Designing a nanobody against RimM

The target is RimM, a bacterial factor that helps the small ribosomal subunit mature. Its sequence is: MQLVVGRIGRPHGVRGDVTVEVRTDDPELRFAVGTPVATDPADRGPLVVTGRRWHKGVLLLTFEGVTDRDAAEELRGTMLVIDSSEVTPSDDPDEFHDHQLIGLAVETVSGEAVGEVEDVLHHGQDLLVVRRKGQEDALIPFVRALVPEVDVEAGRLVVDPPEGLL

The site is a patch of strands and loops, with a short helical stretch near the end of the chain, and it mixes hydrophobic side chains with charged ones. The binder is a nanobody, numbered sequentially along its chain, which starts as: QVQLVESGGGLVQAGGSLRLSCTASGRTSSIFAMAWFRQAPGKEREFLATVKWKSGSAYYMDSVKGRFTISRDKGKNTVYLQMDSLKPEDTAVYYCTAFARPERLREYWGQGTQVTVSS

This is the structural model for those sequences.
């Protein structure tokens, strides 16, 4: 399974730097200098990271062979990806990676179907975005009080939200 | 696109109160939830509370439960954060966020409003 760890944005400067929208909790690991990084579309990569720096809160990368603005522009919109097998499972039973959560069927503690985890947001607090059939999405903070059970092997996640939160 | 404008921040003594407002404009019809976050200097952004746009139901993190109240006025496209019993630890930039799904999930963030609680 491919997991997106970043998205290449606009060129920065004239020497091949690109901005990167970070979509991983481990940018130091995923974008280490010397690391070949796969891409989507695949024919734009792999890209070997030659430089990494933060500039005013924005991640900048350089890649082998991408040394001017025109080459950097060709990469705009490219997704930087890994295979899910490269993600180390947590040994804390309450810690889950996004790819384990996305796609899980969501039901209430009473067994009523709610929908499916569409996305996981990371803003200091993990938030589940649950896509519902014929209804608005639900935003559910990923805390034990609201998510008492996660069963990745069964493809199921149980929620217990206050009435109306769904 | 949606624009969010926060207001109501300022300086307040410990134990005091402030009410923050955030007004959404633009293509607001697909908003399903709004939320408040805060970020103190040198700390990670902290989620505080969310309100479901249609129902008005709210959820609060323990750090603010009982002291803060999130509410919304659908007619004004506005979410509020009533902050009571303020502590110096509440000093932060407060951000309003809207979550919407027109064709795909969108997160909209305000510019932030500073709240400073003096001891």
């Amino acid at each position: 399974m491919q997991l997106v760890v970043g998205r290449i944005g606009r060129p920065h400067g004239v020497r091949g730097d690109v901005t990167v929208e970070v979509r991983t909790d481990d940018p130091e690991l995923r974008f280490a200098v010397g690391t070949p990084v796969a891409t989507d579309p695949a024919d734009r990569g792999p890209l070997v990271v030659t430089g990494r720096r933060w500039h005013k809160g924005v991640l900048l990368l350089t890649f082998e062979g991408v040394t001017d603005r025109d080459a950097a522009e060709e990469l705009r919109g490219t997704m930087l990806v890994i295979d899910s097998s490269e993600v180390t499972p947590s040994d804390d039973p309450d810690e889950f990676h996004d790819h384990q959560l996305i796609g899980l069927a969501v039901e209430t503690v009473s067994g009523e179907a709610v929908g499916e985890v569409e996305d996981v947001l990371h803003h200091g607090q993990d938030l589940l975005v649950v896509r519902r059939k014929g209804q608005e999405d639900a935003l559910i903070p990923f805390v034990r009080a609201l998510v008492p059970e996660v069963d990745v092997e069964a493809g199921r996640l149980v929620v217990d939200p206050p009435e109306g939160l769904l | 696109q949606v624009q969010l404008v926060e207001s109501g921040g300022g300086l307040v003594q410990a134990g005091g109160s402030l009410r923050l407002s955030c007004t959404a404009s633009g293509r607001t019809s697909s908003i399903f939830a709004m939320a408040w976050f805060r970020q103190a200097p040198g700390k990670e952004r902290e989620f505080l509370a969310t309100v479901k746009w249609k129902s008005g139901s709210a959820y609060y993190m323990d750090s603010v439960k009982g002291r803060f109240t999130i509410s919304r006025d659908k007619g004004k496209n506005t979410v509020y954060l009533q902050m009571d019993s303020l502590k110096p630890e509440d000093t932060a930039v407060y951000y309003c966020t809207a979550f919407a799904r027109p064709e795909r999930l969108r997160e909209y963030w305000g510019q932030g409003t500073q709240v400073t609680v003096s001891s």

In this design, the binder's CDR3 lies over target L121, V129 and L139, and its CDR1 meets target E136 and D137. CDR2 reaches toward the target's C-terminal stretch, while framework residues cover target H123, Q125 and L127. Every structure and effect described here is predicted, and none rests on a binding measurement. Each trial alters the current lead, meaning the best design so far, and is compared with it.

1. What happens with Y59M/R101Q, which takes an aromatic ring from CDR2 and a positive charge from CDR3? The pair is predicted to be harmless but brings no gain, so the starting design remains the current lead. Binder Y59 rests against target P141, L146 and P162, whereas methionine keeps P141 and picks up G164. Binder R101 forms a salt bridge with target D137 but sits close to the positive target R131. Glutamine hydrogen-bonds to D137 instead, and relief from the repulsion may offset the lost salt bridge.

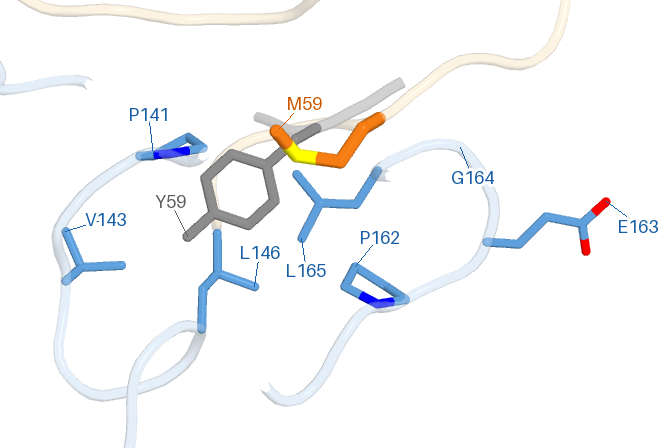
Y59M is shown with the old side chain in gray, the new one in orange, and target residues including P141, L146, P162 and G164 in blue. Each close-up shows one of several predicted models, with close polar atoms joined by dashes; only those that persist from model to model count as bonds in the text.

2. Does it matter if A33V adds two methyl groups in CDR1? The variant ranks higher and becomes the current lead, so V33 is carried forward. Alanine only grazes target L139, and the same is true of valine. The contacts therefore do not explain the gain, although the branched side chain might help support the loop.

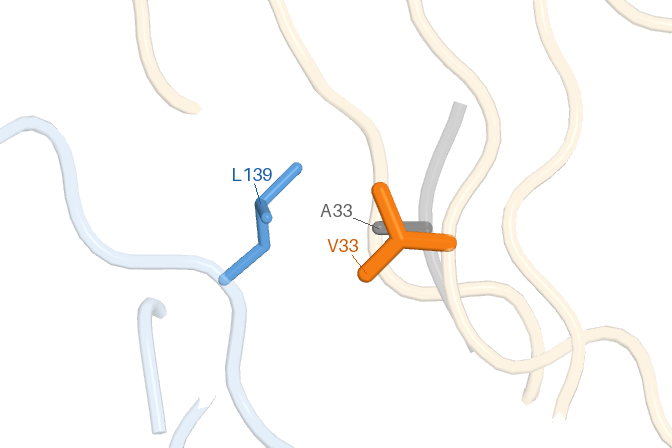
A33V is shown beside target L139.

3. How does the design fare with K52S/P102G, which shortens a CDR2 side chain and removes a CDR3 proline? These substitutions are predicted to destabilize the complex and are dropped. Binder K52 makes a salt bridge with target E136, hydrogen-bonds to the backbone of D137 and leans on L166, while serine holds no lasting contact. Binder position 102 has no consistent partner on the target either way. Losing the lysine's reach is a plausible cause, but glycine may also loosen CDR3.

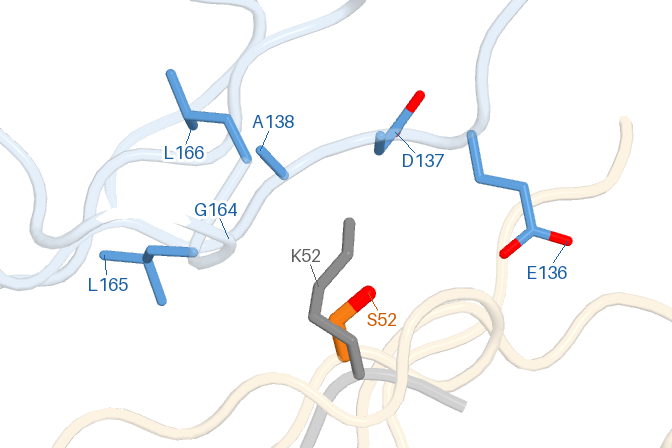
K52S is shown with target residues including E136, D137 and L166.

4. What comes of I31Y/L105W, which places larger aromatic side chains in CDR1 and CDR3? The design ranks far lower, and the current lead stands. Binder position 31 just brushes target E136 before and after. Binder L105 lies against target D119 and V129, but tryptophan retains only V129. Elsewhere, binder F32 and K52 both lose their hold on target D137, although new contacts form with E136 and L165. The added bulk may shift the loops, but neither substitution can be blamed alone.

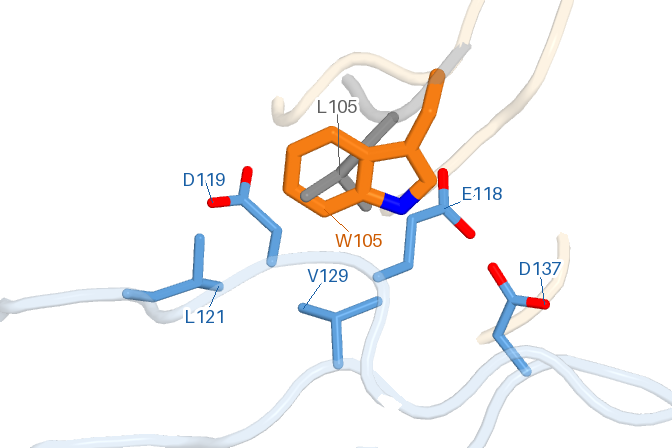
L105W is shown among target E118, D119, L121, V129 and D137.

5. Suppose K52G/F99L removes a CDR2 side chain and exchanges a CDR3 ring for leucine: what follows? The combination is predicted to be harmful and is set aside. Glycine gives up the lysine's bonds to target E136 and D137 and its contact with L166, leaving only a glancing touch on E136. Leucine still meets target L121 and L139, as binder F99 does. Together with trial 3, this suggests that K52 is useful, though it is not changed alone in either trial.

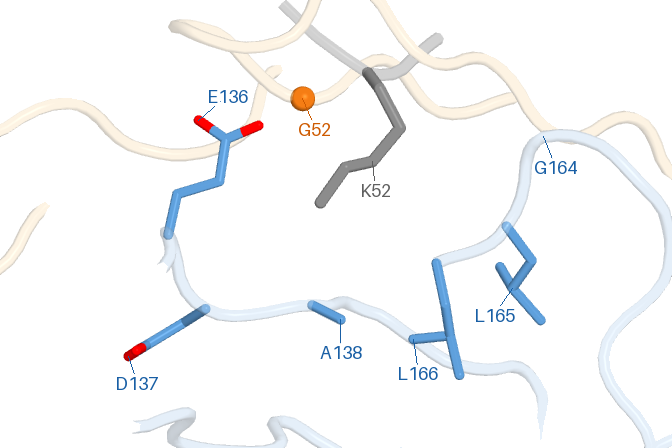
K52G is shown near target E136, D137, L165 and L166.

6. What does CDR1 make of F32P/V33A, which introduces a proline and restores the original alanine next door? This variant ranks far below the current lead and is discarded. Binder F32 ordinarily lies across target E136 and D137, but the variant cannot be placed reliably on the target, so its contacts are unknown. Proline removes the aromatic ring and restricts the backbone, which may distort the loop, and V33A undoes an earlier gain.

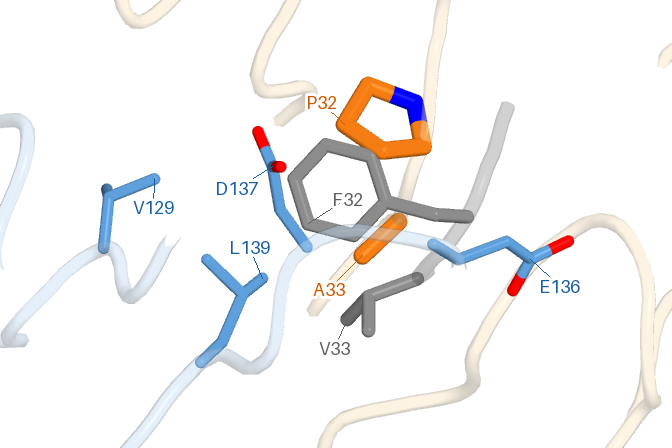
F32P/V33A is shown with target V129, E136, D137 and L139.

7. And what if F32I alone puts a branched hydrophobic side chain at that CDR1 position? It is predicted to diminish binding sharply, so phenylalanine stays. Isoleucine keeps the contact with target D137 but loses E136. Binder K52 and R101 also each give up a contact with D137, while CDR2 makes new ones with target E136 and L166. A flat ring probably covers the carbon portions of these acidic residues in a way that isoleucine cannot.

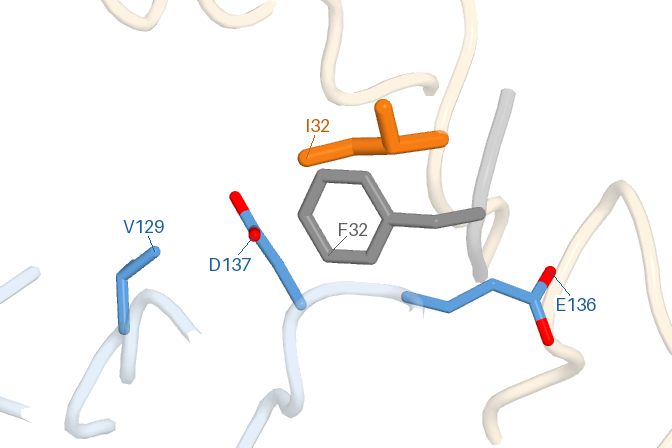
F32I is shown next to target V129, E136 and D137.

8. Where does S57N/R101N land, with an asparagine in both CDR2 and CDR3? It ranks about level with the current lead, which is kept. Binder position 57 touches target G164 with either side chain. Binder N101 replaces the salt bridge to target D137 with hydrogen bonds to E118 and D137, and it no longer puts a positive charge beside target R131. As in trial 1, a neutral amide seems able to stand in for arginine.

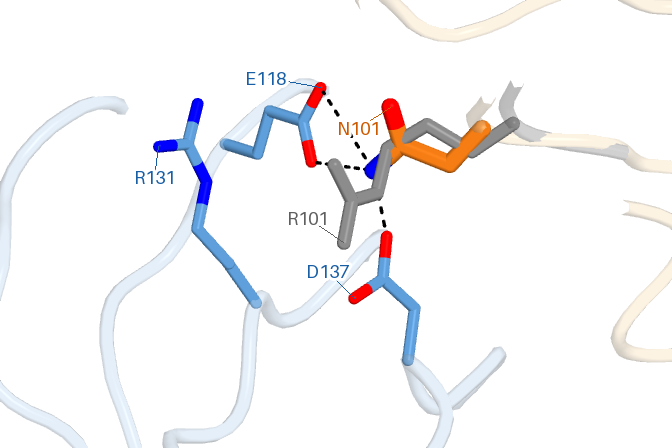
R101N is shown with target E118, R131 and D137.

9. What is the effect of F99Y/E107A, which adds a hydroxyl and removes a carboxylate within CDR3? The pair is predicted to destabilize the complex greatly and is not kept. Tyrosine preserves the contacts with target L121 and L139 and adds a hydrogen bond to H123. Alanine, however, loses the hydrogen bond from binder E107 to that histidine, along with its contact with target L121, and binder framework residue R45 also leaves H123. The new bond apparently fails to compensate, and a hydroxyl beside leucines may carry its own cost.

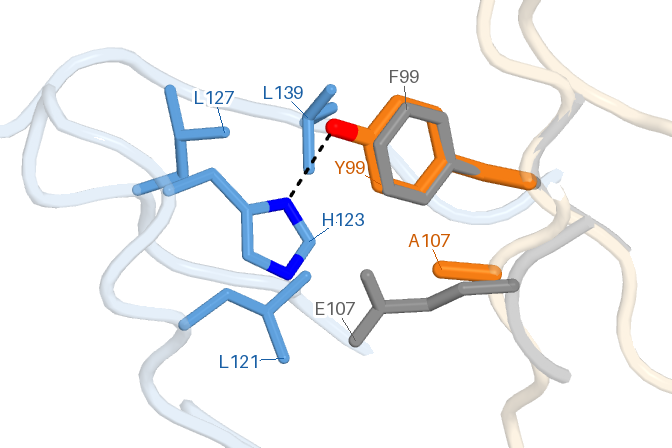
F99Y/E107A is shown against target L121, H123, L127 and L139.

10. How about E107D, which keeps the negative charge in CDR3 but shortens the side chain by one carbon? The design ranks lower, so glutamate remains. Aspartate scarcely reaches target H123, and both the hydrogen bond and the contact with target L121 disappear. Binder R101 also stops nestling against target D137. Since the charge is unchanged, the likely lesson is that position 107 needs enough length to reach its partner.

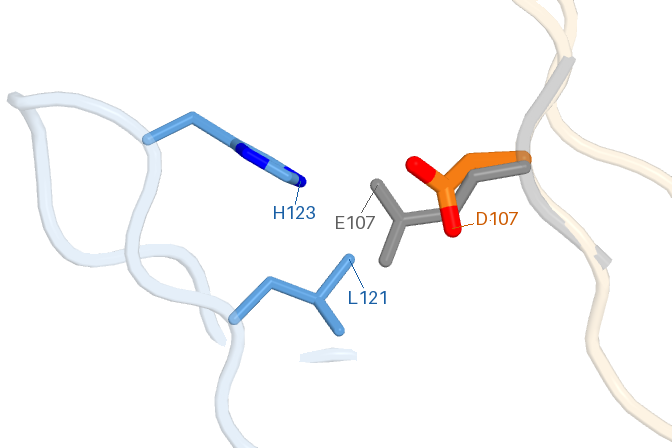
E107D is shown alongside target L121 and H123.

11. What results when F32I/F99D combines isoleucine in CDR1 with an acid in CDR3? The prediction is that this is very harmful, and the current lead is unchanged. No dependable arrangement of the complex emerges, so new contacts cannot be described. F32I is already very costly alone, which leaves the share of F99D uncertain. Still, binder F99 sits on target L121 and L139, and burying a charge against leucines is generally unfavorable.

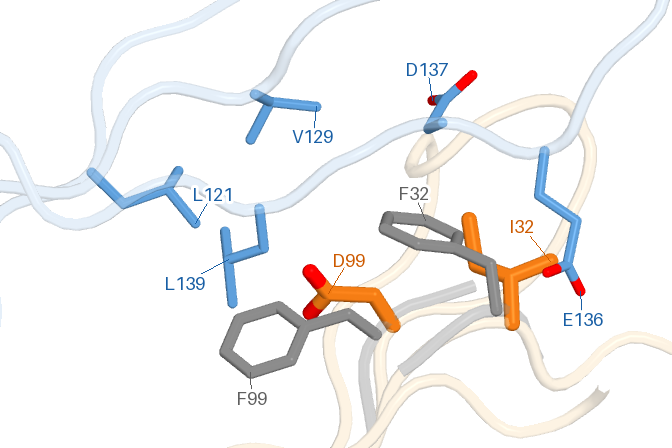
F32I/F99D is laid onto the earlier design's pose, with target L121, V129, E136, D137 and L139.

12. Does F99W, a larger aromatic at the same CDR3 position, change the picture? Tryptophan ranks far lower and is rejected. It meets target L121 and L139 just as phenylalanine does, and the only loss is the close fit of binder R101 against target D137. That hardly explains so large a drop, but the double ring may be too bulky for this space.

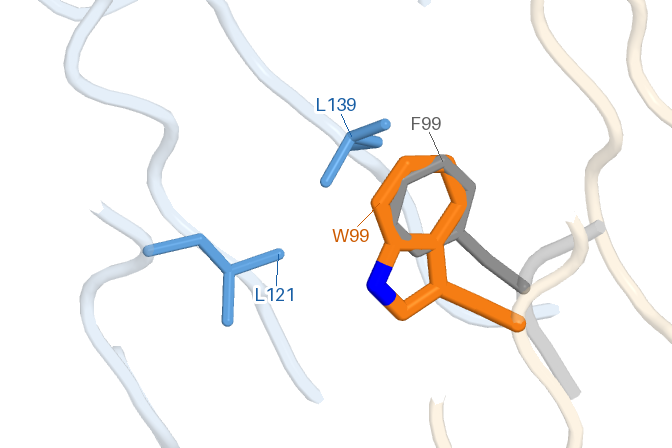
F99W is shown with target L121 and L139.

13. What should we expect from A58P/L105F, with proline in CDR2 and phenylalanine in CDR3? Together they are predicted to stabilize the complex, and both join V33 in the current lead. Binder L105 contacts target D119 and V129, whereas F105 contacts L121 and V129, a more hydrophobic setting that should suit a ring. Binder position 58 makes no persistent contact before or after, though proline may stiffen CDR2, and binder K52 is no longer close to the positive target R132. Either substitution could supply the gain.

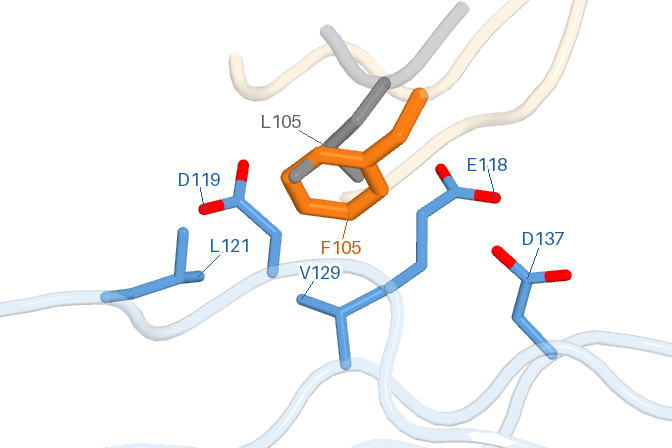
L105F is shown among target E118, D119, L121, V129 and D137.

14. How does the complex respond to R101W, which trades a CDR3 charge for a broad ring? Binding is predicted to diminish greatly, and arginine is retained. In the current lead, binder R101 forms salt bridges with target E118 and D137. Tryptophan lies against target E118 and R131 but makes no polar bond and loses D137. Given the tolerated glutamine and asparagine variants, a polar link to D137 appears to matter more than the charge itself.

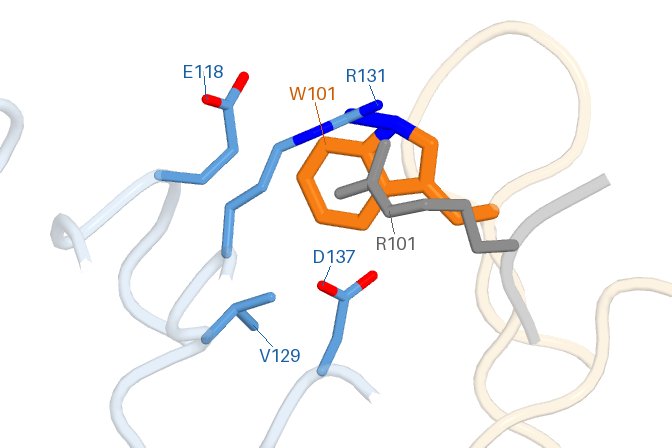
R101W is shown near target E118, V129, R131 and D137.

15. What does K54R/S57F do, exchanging one basic residue for another and adding a ring, both in CDR2? It is predicted to boost binding, and the variant becomes the current lead. Binder S57 touches only target G164, while phenylalanine spreads across P162, G164 and L165. Binder R54 has less contact with target E136 than the lysine it replaces. Meanwhile, binder K52 trades its bonds to target E136 and D137 for a hydrogen bond to the backbone of L166. The wider hydrophobic contact of F57 is a likely source of the gain, though the substitutions are not tested separately.

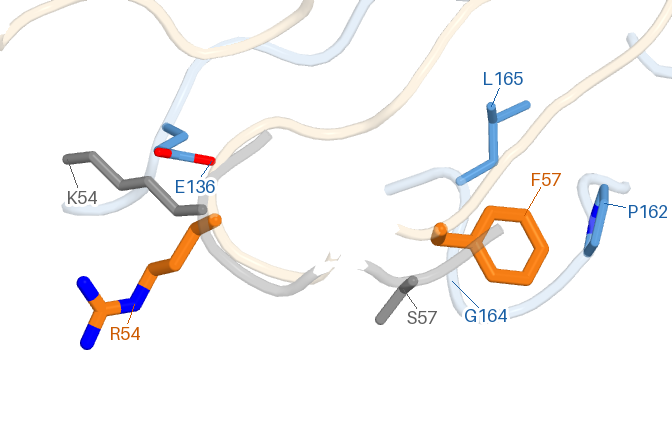
K54R/S57F is shown with target E136, P162, G164 and L165.

16. With CDR2 altered, what happens when F32V puts a small branched residue in CDR1? The variant ranks lower, and the current lead holds. Valine keeps target E136 but loses D137. Binder K52 returns from target L166 to its salt bridge with E136, and binder F105 moves from target L121 to D137. Like isoleucine, valine covers only part of what phenylalanine spans, which probably explains the preference for the ring.

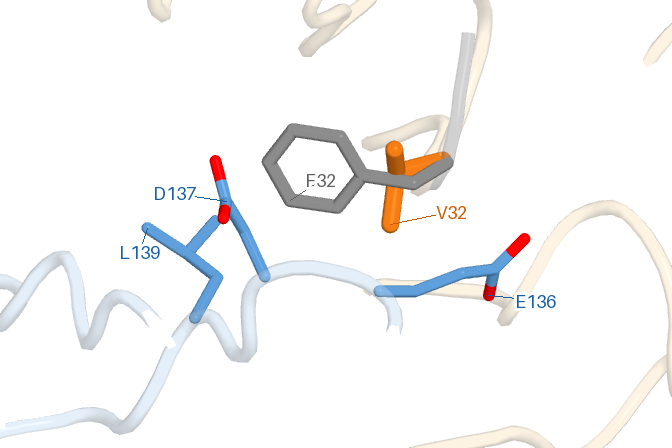
F32V is shown beside target E136, D137 and L139.

The best design overall comes from trial 15 and carries A33V/K54R/S57F/A58P/L105F. It ranks far higher than the start, and its interface is predicted with confidence. Its sequence is: QVQLVESGGGLVQAGGSLRLSCTASGRTSSIFVMAWFRQAPGKEREFLATVKWRSGFPYYMDSVKGRFTISRDKGKNTVYLQMDSLKPEDTAVYYCTAFARPERFREYWGQGTQVTVSS

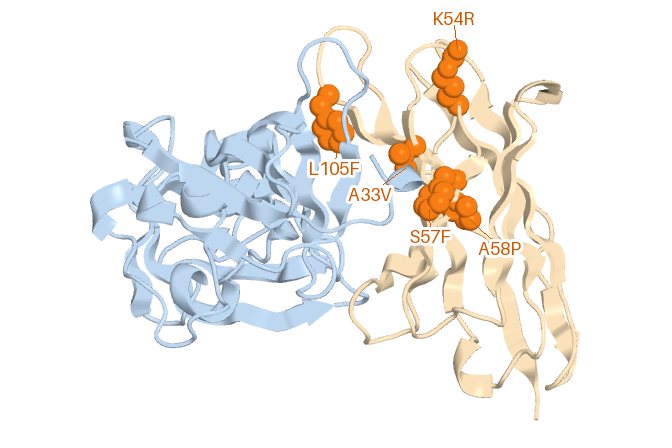
The whole final complex is shown with the target in pale blue, the binder in pale orange, and the side chains that differ from the start as orange spheres.

So what does RimM want from a binder? The predictions favor phenylalanine at binder position 32, across target E136 and D137, and at 99, against target L121 and L139. They also favor V33, along with designs that place F105 on target L121 and V129 and F57 on target P162, G164 and L165, although those rings share their credit with binder P58 and R54. Binder Y59 and the framework residues F37, E44, R45, F47 and W109 complete the modelled surface, but the framework is untested.

Among the binder's polar positions, the predictions favor a glutamate at 107 that reaches target H123, an arginine or amide at 101 that bonds to target D137, and probably the long lysine at 52. They disfavor tryptophan at 99 or 101, isoleucine or valine at 32, and a shorter side chain at 107. On the less direct evidence of paired substitutions, they also caution against proline at 32, a very small residue at 52, tyrosine or aspartate at 99, and tryptophan at 105.